The target is an XRE family plasmid maintenance system antidote protein from Alphaproteobacteria.

Target sequence: MRIGVRLKDPAHPGRFVKSEVIDAYGLSVTDAAKALGVTRPALSALLNNRSHLSPEMALRIEKAFGLPLDRLMQMQTSFDIAEVRKRENEINVAPFRPKTARAQRGGMHGNNDQT

Starting binder sequence: SYLEEIEERIESLGERLERLEEGGPSEEDAKVIKRLKDALNKLMDSLDKAEAMTDPAEILREGKKMEAIIEEVDKEITALEQ

Predicted structure:
């Protein structure tokens, strides 16, 4: 296994599908695409980590191969989170600071004028 | 490589077409989508054939045929996305 890939870059669900469907069953991509009712290039895009896993595709995979839809979507979400974190510095949003104090936690307690 | 670029183009078309199908197309659009899905599957067969070739002239000739079909499919998918 290539060093650090899993730790640095959460697995795309396509890698899991490749391992658990293609490799585990010894299927060709052609036969797997037929089983899923999708085109071969659409499945190939997922397996090569080039497409976003949709809920419908995840359901097809669950129905055909028993891989839980929830697990697949959690993997896609984890991948998406990691990807947006790489762009964190490009997304400039300040914390919301309410003008009306509520529970008085804001500036009075946390504050920061103490330096 | 040239054939890897062709593969990525075919895969991109496949993903776009899948999204159109998931979007609940009209009956008319669903018929077009079905025809385009068949065309994309045939393109992957052509790609497999080209990947097995050893003569650069033959590879280029097959690649040109695939590019023409890719451009036609791309236009039709783009029209459906409008």
């Amino acid at each position: 296994m290539r060093i650090g890939v899993r730790l640095k870059d959460p697995a795309h669900p396509g890698r899991f599908v490749k391992s658990e469907v293609i490799d585990a069953y010894g299927l060709s991509v052609t036969d797997a695409a037929k089983a899923l009712g999708v085109t071969r290039p659409a499945l190939s895009a997922l397996l090569n980590n080039r497409s976003h896993l949709s809920p419908e595709m995840a359901l097809r995979i669950e129905k055909a191969f028993g891989l839980p839809l929830d697990r697949l979507m959690q993997m896609q979400t984890s991948f998406d989170i990691a990807e947006v974190r790489k762009r964190e510095n490009e997304i400039n949003v300040a914390p919301f600071r309410p003008k009306t104090a509520r529970a008085q936690r804001g500036g009075m307690h946390g504050n920061n004028d103490q330096t | 490589s040239y054939l890897e670029e062709i593969e990525e183009r075919i895969e991109s078309l496949g993903e776009r077409l899948e999204r159109l199908e998931e979007g609940g197309p009209s009956e008319e659009d669903a018929k077009v989508i079905k025809r385009l899905k068949d065309a994309l599957n045939k393109l992957m067969d052509s790609l497999d054939k080209a990947e097995a070739m050893t003569d650069p002239a033959e590879i280029l000739r097959e690649g040109k045929k695939m590019e023409a079909i890719i451009e036609e499919v791309d236009k039709e998918i783009t029209a459906l996305e409008q």

All structures and binding outcomes described here are computational predictions, and none comes from an experiment.

In the starting binder, E8 on helix 1 lies against target R50 and forms a salt bridge with it, while D45 on helix 2 pairs with target R40. What does E8→D/D45→N do?

Prediction: Binding is expected to weaken. The shorter D8 keeps the salt bridge but loses the packing, and neutral N45 only grazes R40. Either loss could be responsible. The starting binder remains the template, the best design so far and the basis for the next variant.

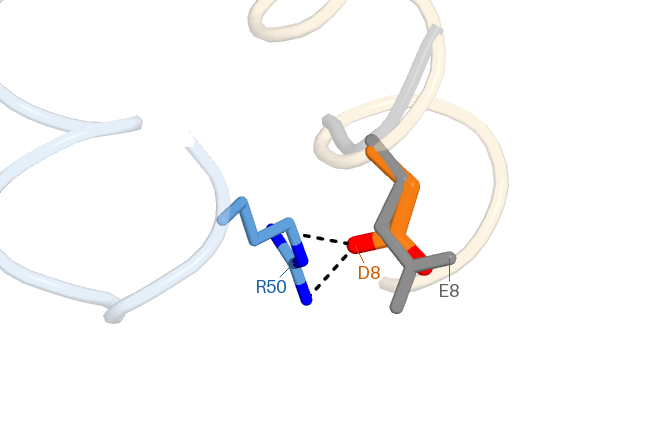
E8→D beside target R50, with the old side chain in gray, the new one in orange and the target in blue. The close-ups each come from a single predicted structure, whose polar contacts are dashed; some don't hold up in repeat predictions, and the text doesn't count them.

Binder E15 rests on target S51, and binder E22 hydrogen-bonds to target S54 while lying against the like-charged E56. How does E15→R/E22→D fare?

Prediction: Modelled affinity falls sharply, and the binder can no longer be placed reliably on the target. Arginine adds bulk and reverses a charge, while aspartate may be too short to reach S54, but the two effects cannot be separated. The template is unchanged.

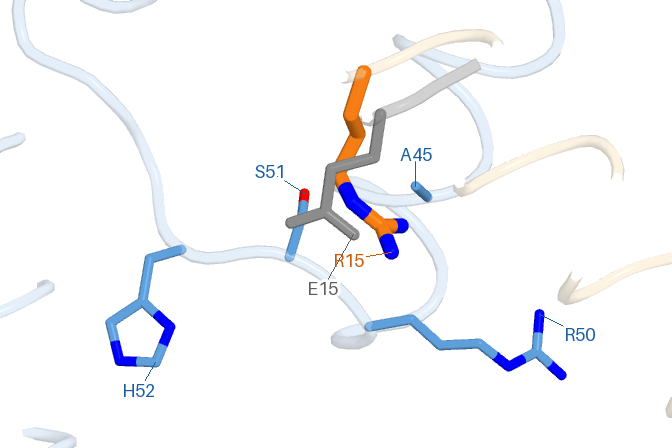
E15→R with target A45, R50, S51 and H52.

Binder E8 meets target R50 through both charge and packing. What happens with E8→I, which puts a branched hydrocarbon there?

Prediction: The substitution is predicted to strengthen binding, and I8 enters the template. The salt bridge is gone, but isoleucine still lies against R50. Arginine has a chain of methylene groups behind its charged tip, so it can accept a nonpolar partner. At this position, packing seems to be worth more than charge pairing.

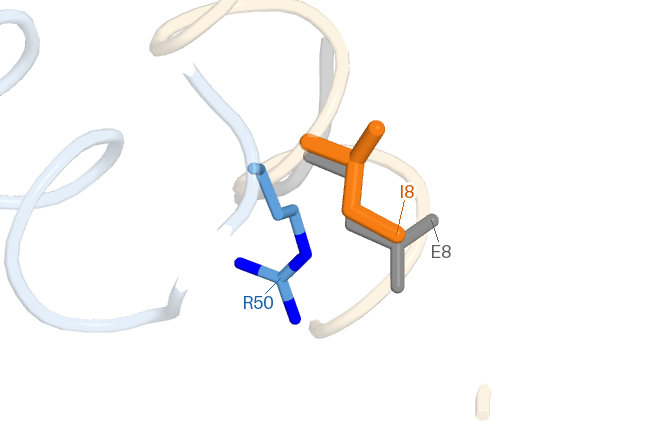
E8→I next to target R50.

Further along helix 1, binder E18 touches target V38 and A42. How does this patch receive the aromatic ring of E18→F?

Prediction: Computed affinity increases, so F18 is carried forward with I8. The ring keeps the contact with V38 and, in place of A42, reaches target E56 and M57. Valine and methionine offer a nonpolar surface, which phenylalanine can probably cover without the cost of stripping water from a charged group.

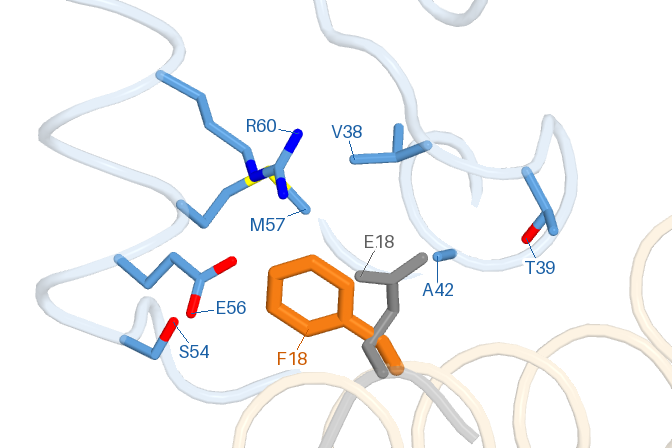
E18→F among target V38, A42, E56, M57 and R60.

Binder G14 sits just within reach of target T39, P41 and A42, and binder L40 on helix 2 brushes P41. What follows from G14→I/L40→S?

Prediction: Expected affinity decreases greatly, with no dependable bound arrangement, and neither substitution is kept. Isoleucine may crowd the target where glycine leaves room, and serine may remove nonpolar support from helix 2. This variant alone cannot say which matters.

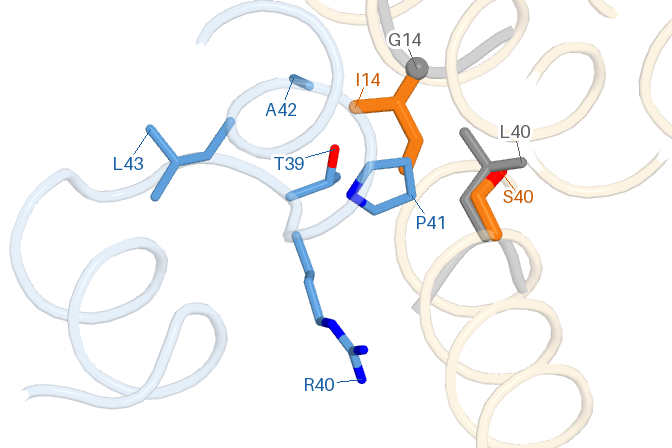
G14→I/L40→S laid onto the template's pose, with target residues T39 through L43.

Suppose binder L40 stays, and only the glycine facing target T39, P41 and A42 changes. What is the effect of G14→L?

Prediction: This single substitution is predicted to weaken binding severely, again leaving no reliable complex. The template keeps G14. Glycine has no side chain, and the likely explanation is that this lets helix 1 approach the target closely. Light contact does not necessarily mean there is space to fill.

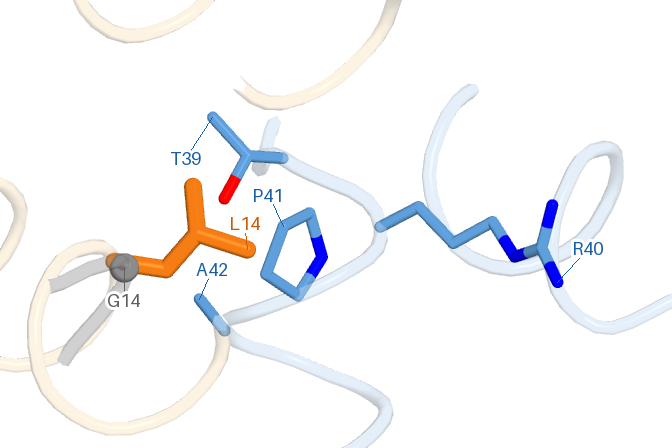
G14→L superimposed on the template's pose, facing target T39, R40, P41 and A42.

Binder R19, on helix 1, makes glancing contact with target H52. Does R19→K make a difference?

Prediction: Modelled affinity is essentially unchanged, and R19 stays. Lysine preserves the positive charge and makes no lasting contact with the target, which suggests that the brush with H52 contributes little.

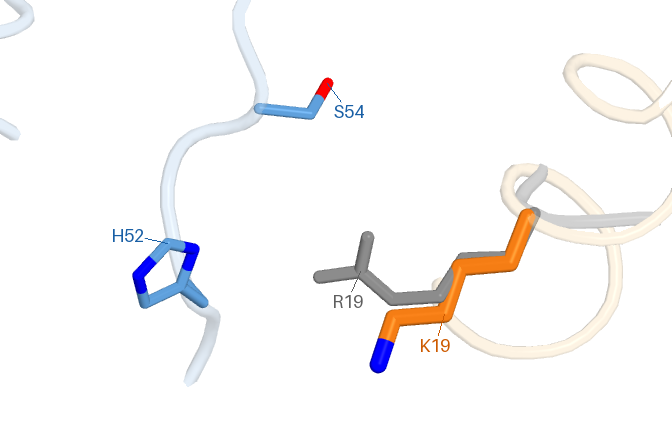
R19→K near target H52 and S54.

Binder E22 hydrogen-bonds to target S54 and lies against target E56, placing two negative charges close together. What comes of reversing one with E22→R?

Prediction: Computed affinity decreases, and the template retains E22. R22 does lie against E56 and form a salt bridge, and binder E15 gains contact with target A45, but the hydrogen bond to S54 disappears. That bond may be worth more than the new charge pair, so nearby like charges are not enough reason to replace a residue.

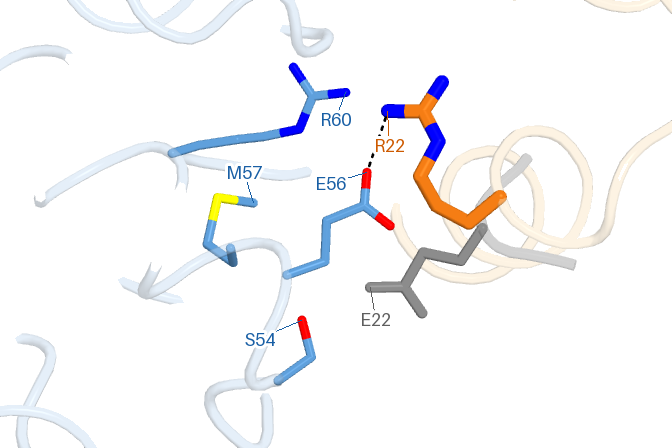
E22→R with target S54, E56, M57 and R60.

Binder E11 hydrogen-bonds to target S44 and N48, packs against S44 and A45, and forms a salt bridge with R50. One helical turn away, binder G14 skims target T39, P41 and A42. What does E11→Y/G14→F bring?

Prediction: Binding is expected to be far weaker, and no convincing placement of the binder emerges. The variant is dropped. Given the result with leucine at position 14, crowding by phenylalanine is a plausible cause, though the loss of E11's polar contacts may contribute.

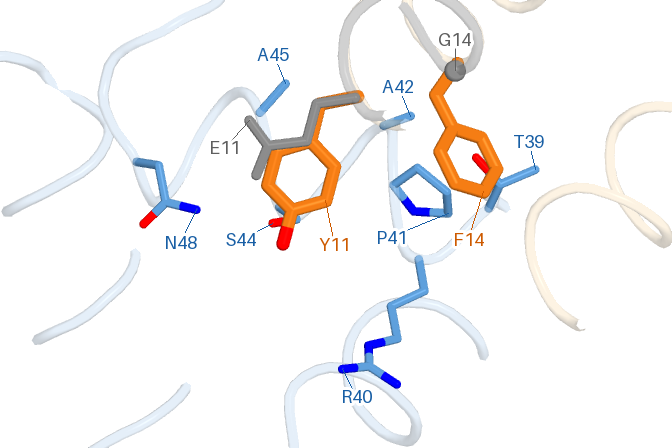
E11→Y/G14→F overlaid on the template's pose, with target T39, P41, A42, S44, A45 and N48.

Binder I10, on helix 1, sits against the ring of target P41. How does a larger nonpolar side chain do there, in I10→F?

Prediction: The change is predicted to weaken binding, so I10 remains. Despite its size, F10 makes only slight contact with P41. A flat, rigid ring apparently fits this spot less well than branched isoleucine.

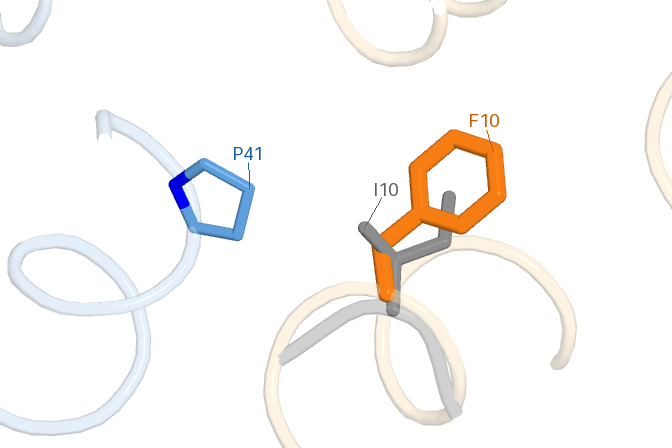
I10→F beside target P41.

Methionine is long and flexible like glutamate, but uncharged. What does E11→M do where the binder meets target S44, A45, N48 and R50?

Prediction: Expected affinity holds about level, and the template keeps E11. M11 lies against the same target residues without the hydrogen bonds or the salt bridge, and binder E4 also loses a salt bridge to R50. The added packing seems to offset the missing polar interactions.

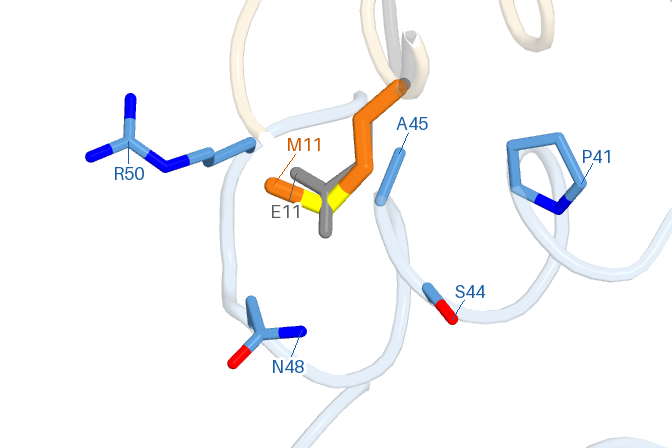
E11→M among target P41, S44, A45, N48 and R50.

Binder E7, early in helix 1, only skirts target S44, N48 and R50. What is the result of E7→T?

Prediction: Computed binding stays much the same, and the substitution is not adopted. The smaller, neutral threonine has no persistent target contact, so glutamate probably adds little here.

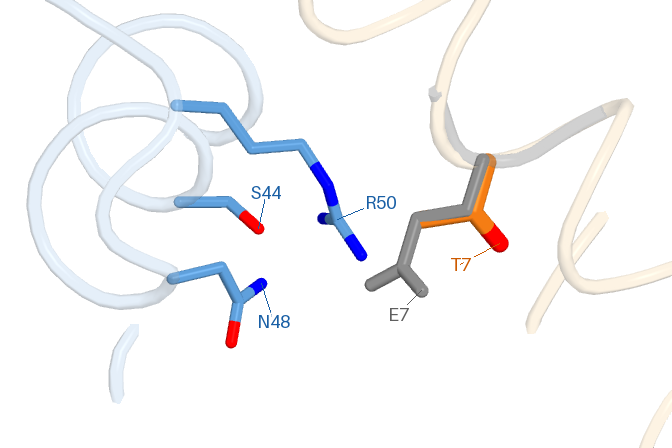
E7→T near target S44, N48 and R50.

Tyrosine carries a hydroxyl group on its aromatic ring. How does I10→Y fare where the binder's isoleucine rests on target P41?

Prediction: Modelled affinity drops steeply, and I10 stays. Y10 still lies against P41, so the contacts alone do not explain the loss. Both aromatic substitutions at this position do worse than isoleucine, which hints at a shape mismatch, perhaps compounded here by partial burial of the hydroxyl.

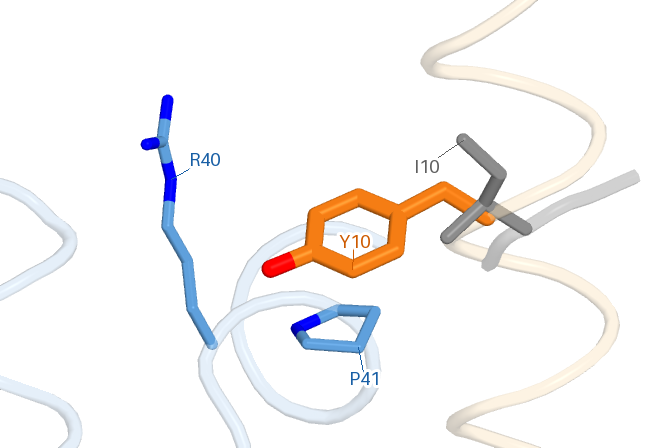
I10→Y with target R40 and P41.

Binder I10 touches target P41, while its neighbour E11 engages target S44, A45, N48 and R50. What happens when one shrinks and the other grows, in I10→V/E11→Y?

Prediction: The pair is predicted to weaken binding greatly, and the template stands. V10 still meets P41, and Y11 spreads over P41, S44, A45, N48 and R50. The hydrogen bonds and salt bridge of E11 vanish, as does the bridge from binder E4 to R50. Those same losses are tolerated with M11, so tyrosine's bulk, valine's shorter reach or both are likelier causes.

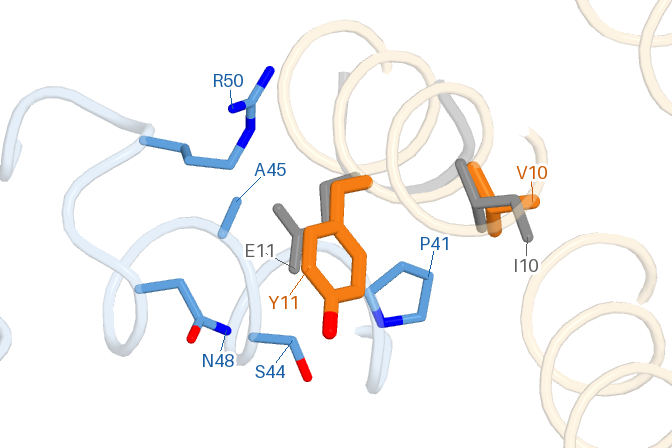
I10→V/E11→Y with target P41, S44, A45, N48 and R50.

Binder E7 lies at the fringe of target S44, N48 and R50, and binder E15 leans on target S51. What does replacing both charges through E7→L/E15→V do?

Prediction: Computed affinity increases, and both substitutions join I8 and F18 in the template. The contacts change too little to explain the gain: L7 lightly touches S44 and R50, and V15 still rests on S51. Nonpolar side chains may be easier than glutamates to shield from water on binding, but neither substitution can be credited alone.

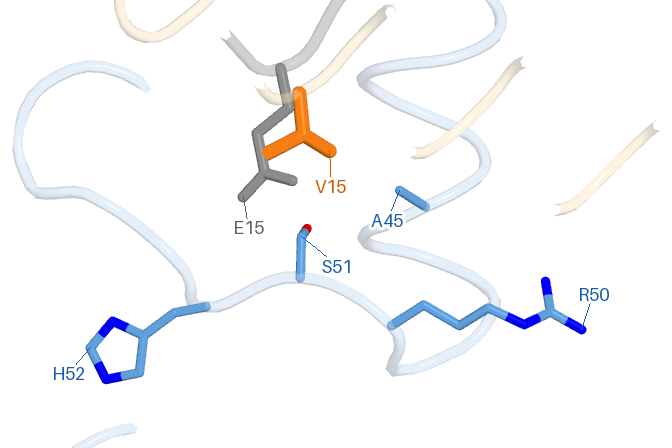
E15→V alongside target A45, R50, S51 and H52.

In this template, binder E4 makes only marginal contact with target R50, while binder F18 lies against target V38, E56, M57 and R60. How does E4→K/F18→V compare?

Prediction: Expected affinity decreases sharply, and the variant is set aside. K4 has no stable target contact, and V18 loses the ring's partners, merely grazing target A42. The lost packing is a likely cause, in keeping with the earlier gain from F18, although a positive charge near R50 could also hurt.

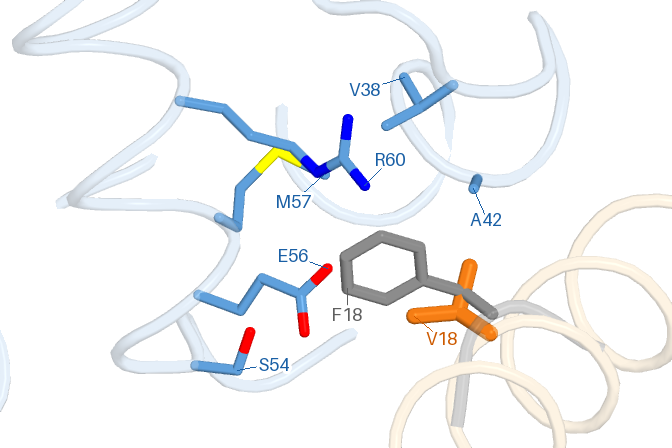
F18→V among target V38, A42, E56, M57 and R60.

The best design overall carries E7→L/E8→I/E15→V/E18→F. It is predicted to bind far more strongly than the starting binder, and its interface is modelled with confidence.

Final binder sequence: SYLEEILIRIESLGVRLFRLEEGGPSEEDAKVIKRLKDALNKLMDSLDKAEAMTDPAEILREGKKMEAIIEEVDKEITALEQ

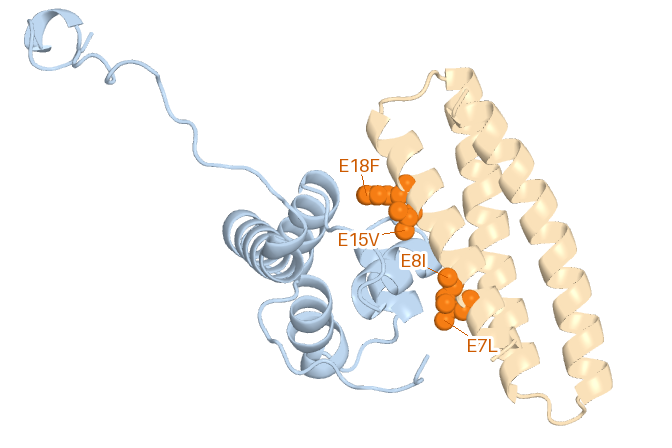
The whole final complex, with the target in pale blue, the binder in pale orange and the side chains of E7→L/E8→I/E15→V/E18→F as orange spheres.

Against this target, the predictions favor a helix 1 with well-fitted nonpolar side chains: I8 against target R50, I10 against P41, and a large ring, F18, across V38, E56, M57 and R60. Binder L7 and V15 are favored as a pair. Among the polar positions, binder E22 supplies a hydrogen bond to target S54, and binder E11 links target S44, N48 and R50, though methionine serves about as well at position 11.

Helix 2 holds the target stretch from T39 to P41. Binder K37 and N41 meet T39, N41 hydrogen-bonds to the backbone of R40, M44 covers R40 and P41, and the acidic D45 and D48 form salt bridges with R40. None of these is varied alone, so their roles rest on the modelled contacts.

The predictions disfavor bulk in place of binder G14, aromatic rings at position 10, arginine at position 22 and, probably, a small side chain at position 18.